Student: The target is a Sigma-70 family RNA polymerase sigma factor from Bacillota.

Target sequence: MTAKDYLNRPFILNNKINDKLIKLECYKELSTSVSSPSFEEKFSGTRNLEPPFVRYLGKISDLEEEIKADYEQLEDMKKEIDAEIDKLEDPYEQLILRYRYLMFMPMNQIATKVHYTLRWTQRIHNRAIENFERVHPSSP

Starting binder: SLPENPLEYLKEVVEEAKNDPEQRKYLNHYRDTLAEAEKLKAKGKDGSKEFNEIVEDAIEAFEGIKKEEQ

Tutor: Every structure and outcome here comes from computational prediction, and none from an experiment.

Student: What happens with E36→V and I54→Y in the binder?

Tutor: The pair ranks lower. E36, in binder helix 2, rests against target W120 and forms a salt bridge with target R123. Valine keeps the first contact but has no charge for the second. In helix 3, tyrosine touches W120 and R123 just as I54 does. The missing bridge is a plausible cause, though binder N28 also loses its hydrogen bond to target Y116.

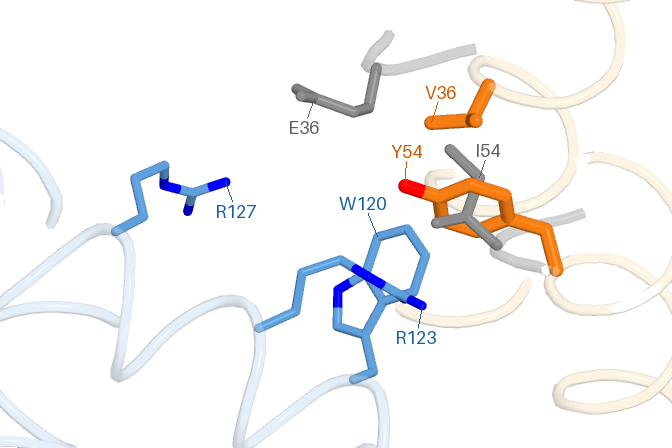
E36→V and I54→Y near target W120, R123 and R127, with old side chains gray, new ones orange and target residues blue. Dashes in these pictures mark polar contacts in a single prediction; the text follows the consensus of the predictions, so the two can differ.

Student: Back on the starting design, what about K25→Y, E36→H and E50→Q?

Tutor: Predicted binding is much weaker, and the binder cannot be placed reliably. In the template, our best design so far, K25 lies against target H115, while E36 and E50 both pair with target R123. Removing both acids may leave that arginine without a partner, but K25→Y could also contribute.

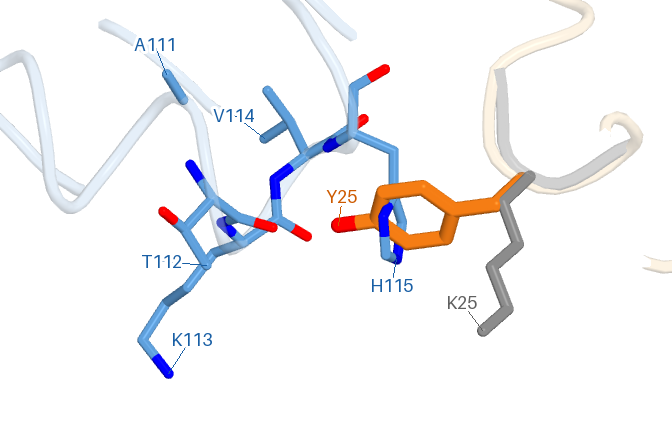
K25→Y, laid onto the template's pose, near target K113, V114 and H115.

Student: And N5→K, E12→K and A35→K?

Tutor: These come out ahead in the prediction and give us a new template. The positions lie in a binder loop, helix 1 and helix 2, respectively, and none touches the target consistently before or after. The binder becomes more positively charged, but the contacts do not explain the gain.

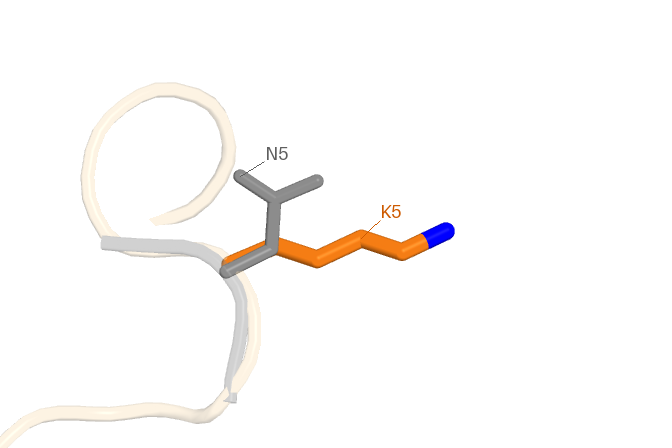
N5→K, with no target residue close enough to be drawn.

Student: With those lysines in place, how do E36→S and E50→R fare?

Tutor: They rank far lower, with no dependable placement. In this template, E36 bridges to target R123 and R127, and E50 to R123. Serine is short and neutral, and the new arginine brings positive charge toward a positive patch, so lost attraction and added repulsion are both possible.

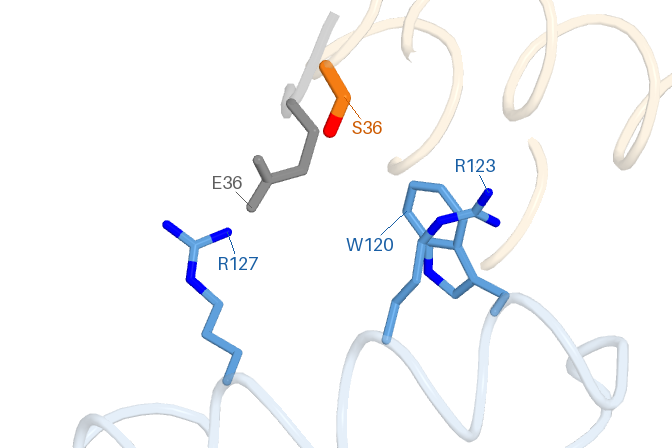
E36→S beside target W120, R123 and R127.

Student: What does the step with N28→H and E50→G do?

Tutor: It is expected to enhance affinity, and both mutations carry forward. N28, in helix 2, touches and hydrogen-bonds to target Y92. Histidine keeps that, adds contact with target H115 and Y116, and hydrogen-bonds to the backbone of V114 and H115. Its polar ring seems well suited to this loop. G50 gives up the bridge to R123, while the E36 bridge to R127 and the I54 contact with R123 also go. Histidine is the likelier source of the gain, though it is not tested alone.

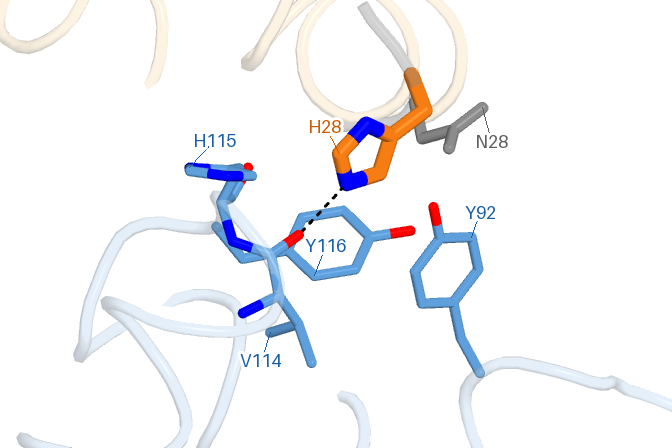
N28→H among target Y92, V114, H115 and Y116.

Student: Suppose we make H28→N together with D32→M.

Tutor: That falls far behind in the prediction. Asparagine touches target Y92 and hydrogen-bonds to Y116, but lacks the histidine's backbone bonds. In the same helix, methionine keeps D32's contact with target W120 but cannot reproduce its hydrogen bond to Y116. E36 regains R127 while leaving W120, and I54 regains R123. The lost polar contacts probably outweigh those recoveries.

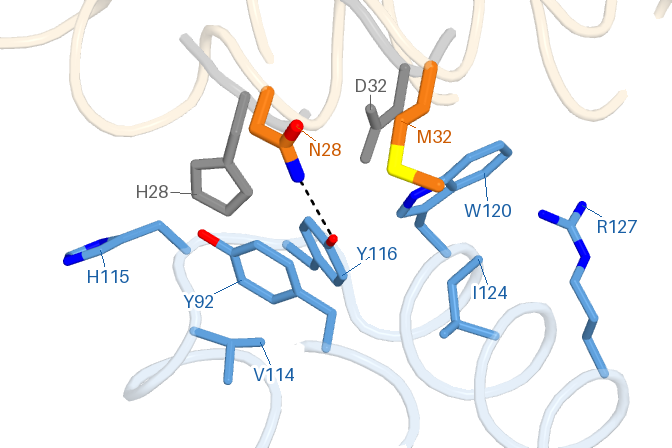
H28→N and D32→M near target Y92, H115, Y116 and W120.

Student: How about K25→Y with H28→S?

Tutor: Predicted affinity drops sharply, and the binder's position becomes uncertain. Serine is probably too small to span target Y92 and the loop from V114 to Y116 as H28 does. Tyrosine also replaces the flexible lysine beside target H115 with a bulky ring, so either mutation may be responsible.

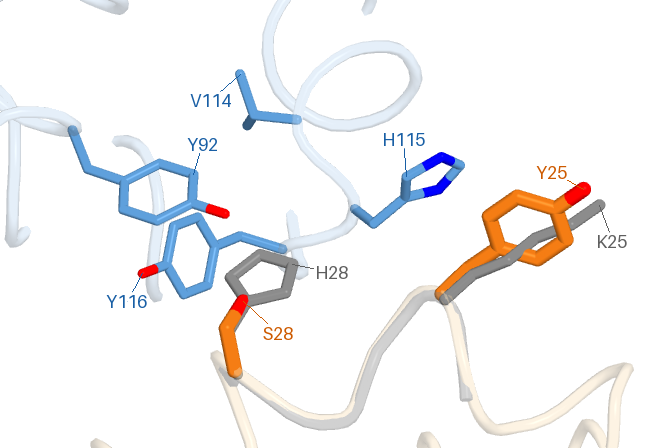
H28→S and K25→Y, laid onto the template's pose, near target Y92, V114, H115 and Y116.

Student: What comes of H28→P and H29→Y?

Tutor: They rank much lower, and the binder docks differently. In the template, H28 holds the target loop and H29 nestles against target Y116, T117 and W120. Now P28 meets target N14 and F104, while Y29 meets F104, M105 and P106. Proline may distort helix 2, besides removing the histidine's hydrogen bonds.

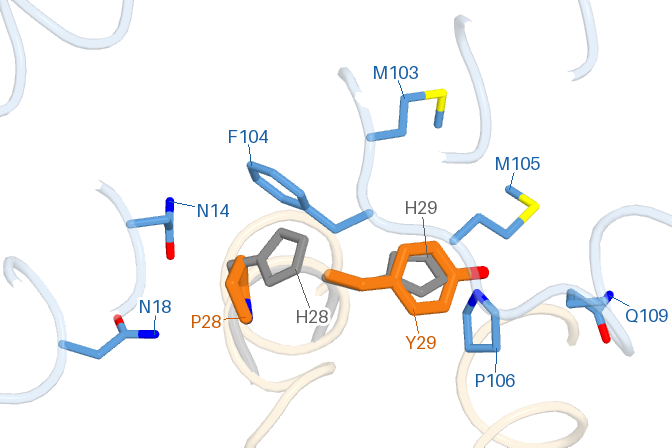
H28→P and H29→Y, with the old binder laid onto the new pose, near target N14, F104, M105 and P106.

Student: And T33→P combined with I54→A?

Tutor: Binding is predicted to be far weaker, with no trustworthy arrangement of the pair. T33 only grazes target W120 from helix 2, and I54 leans on it from helix 3. Proline lacks the backbone NH that a helix uses, and alanine offers the tryptophan little surface, so both could undermine this patch.

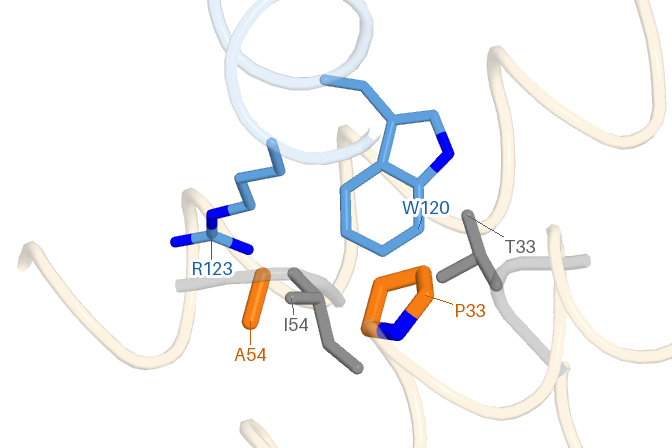
I54→A and T33→P beside target W120 and R123.

Student: What about T33→V combined with A61→H?

Tutor: This ranks higher and becomes the template. Valine swaps threonine's hydroxyl for a methyl group and makes fuller contact with target W120, a sensible match for an aromatic surface. In helix 3, histidine settles against target T117, which alanine only brushes. I54 touches R123 again, although H28 loses its bond to the H115 backbone. Closer packing may explain the gain, but the credit cannot be divided.

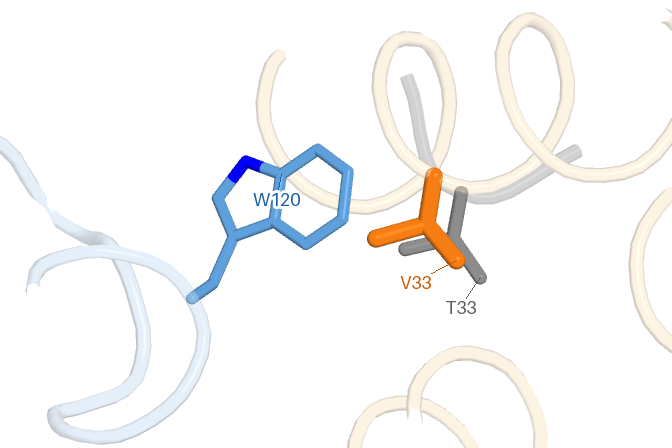
T33→V next to target W120.

Student: From there, what do Y26→Q, D32→N and D57→Y do?

Tutor: They are expected to reduce affinity greatly, and no convincing complex emerges. In the template, Y26 in helix 2 covers target H115 and Y116, and D32 hydrogen-bonds to Y116. D57, in helix 3, hydrogen-bonds to target T117 and touches R119. Losing a ring and two carboxylates at once may disturb the whole fit around this loop.

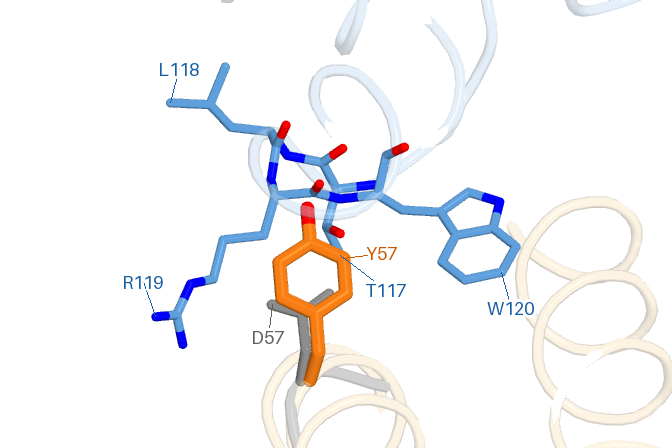
D57→Y, laid onto the template's pose, near target T117, R119 and W120.

Student: How does the step with E36→L and I54→P turn out?

Tutor: It comes out well behind in the prediction, without a reliable binding position. Both original residues touch target W120 and R123. Leucine cannot form the salt bridge that E36 makes with R123, and proline may bend helix 3 right where it meets the target.

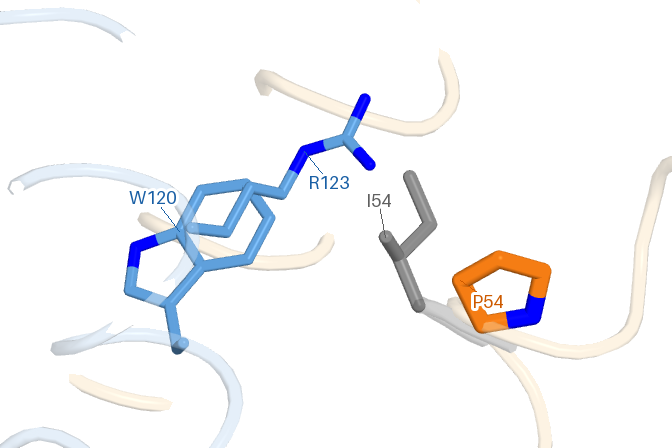
I54→P, laid onto the template's pose, beside target W120 and R123.

Student: And K25→Q, Y26→A and V33→P?

Tutor: The trio ranks far lower, and where it would sit is unclear. K25 and Y26 normally flank target H115, with Y26 also reaching Y116, while V33 meets W120. Alanine removes the aromatic ring and proline likely strains helix 2, so this says little about glutamine itself.

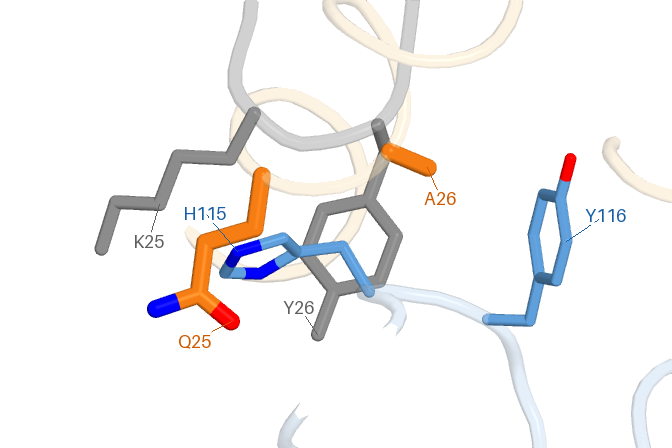
Y26→A and K25→Q near target H115 and Y116.

Student: What follows from H29→Y and D57→S?

Tutor: Predicted binding weakens greatly. Tyrosine touches the same target residues as H29, namely Y116, T117 and W120, although binder Y26 loses touch with Y116. Serine gives up D57's hydrogen bond and contact with T117, and hardly reaches target R119. That loss is the more visible explanation, but the larger ring at 29 may also disturb its neighbours.

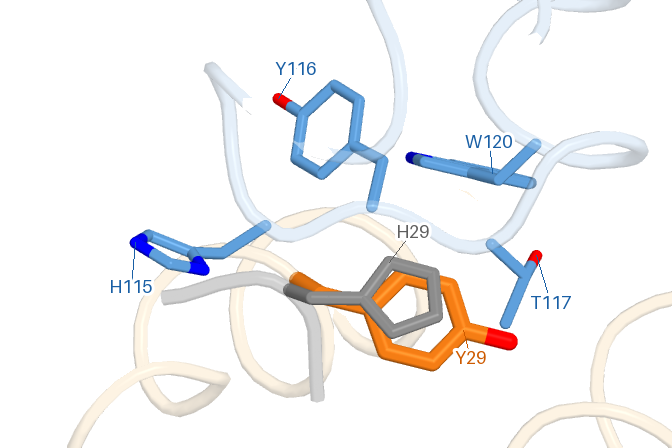
H29→Y among target H115, Y116, T117 and W120.

Student: What if we use K25→H, H29→S and D57→Y?

Tutor: The design ranks much lower and has no well-defined placement. Serine probably leaves a gap where H29 meets target Y116, T117 and W120, and tyrosine puts a large ring where D57 bonds to T117. With the lysine beside target H115 changed too, no single cause stands out.

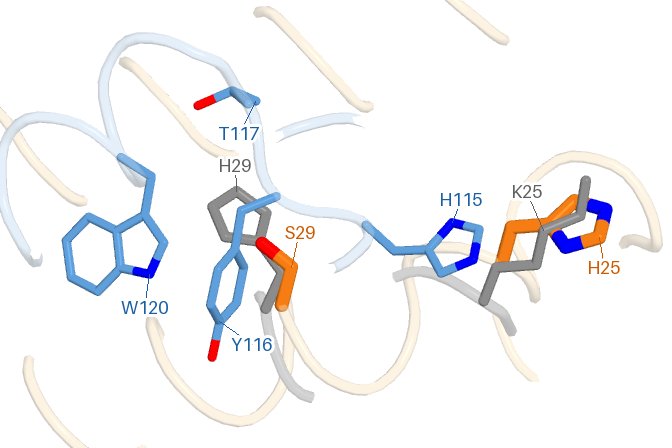
H29→S and K25→H near target H115, Y116, T117 and W120.

Student: How do K25→G and I54→S compare with the template?

Tutor: They are expected to reduce affinity substantially. Glycine keeps only a trace of K25's contact with target H115, and it tends to destabilize helices. Serine still touches target W120 but no longer R123, and E36 loses its salt bridge to R123 as well. The isoleucine may help position that arginine.

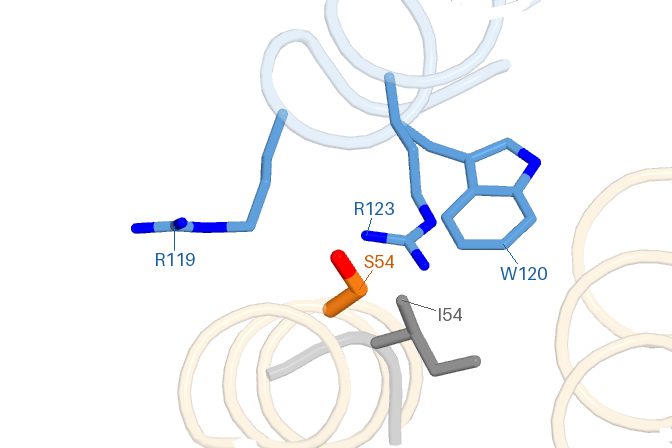
I54→S near target R119, W120 and R123.

Student: And K25→G with H61→Q?

Tutor: That ranks lower too, though by less. Glycine again scarcely meets target H115, while glutamine keeps the histidine's contact with target T117. The two steps share K25→G, so their difference suggests that serine at 54 costs more than glutamine at 61.

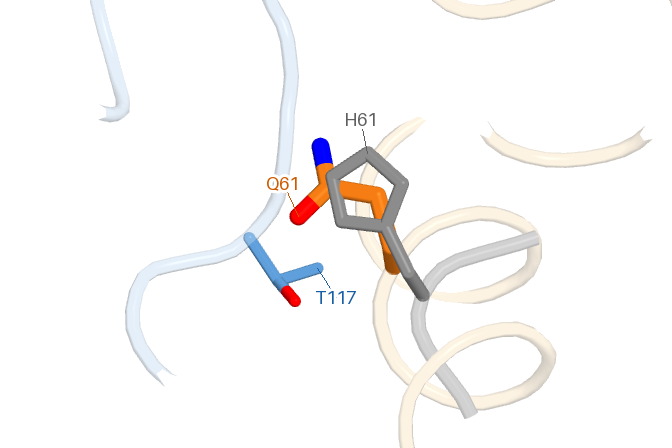
H61→Q beside target T117.

Student: Which design is best overall?

Tutor: The one carrying N5→K, E12→K, N28→H, T33→V, A35→K, E50→G and A61→H. It ranks far higher than the start, and its interface is predicted with confidence.

Final binder: SLPEKPLEYLKKVVEEAKNDPEQRKYLHHYRDVLKEAEKLKAKGKDGSKGFNEIVEDAIEHFEGIKKEEQ

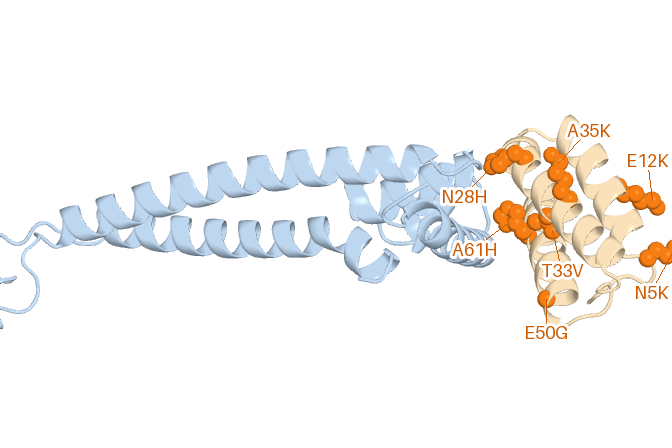
The whole final complex, with the target pale blue, the binder pale orange and side chains that differ from the start as orange spheres.

Student: So what does this target want from a binder?

Tutor: The predictions favor intact helices 2 and 3 lying against the target's H115 to T117 loop and the helix bearing W120 and R123. Along the loop, they favor a long side chain such as K25, an aromatic Y26, and histidines at 28 and 29, with H28 bonding to target Y92 and the V114 backbone. Short acids at 32 and 57 supply hydrogen bonds to target Y116 and T117, and H61 adds contact with T117. Around target W120 they favor the nonpolar V33 and I54, plus E36 to pair with R123. The second acid, at 50, appears dispensable, at least alongside H28.

They disfavor prolines in these helices, shrinking the side chains at 25, 26, 28, 29 or 54, and replacing the acids at 32, 36 or 57. Because every step combines mutations, these preferences are firmer as a pattern than for any single position.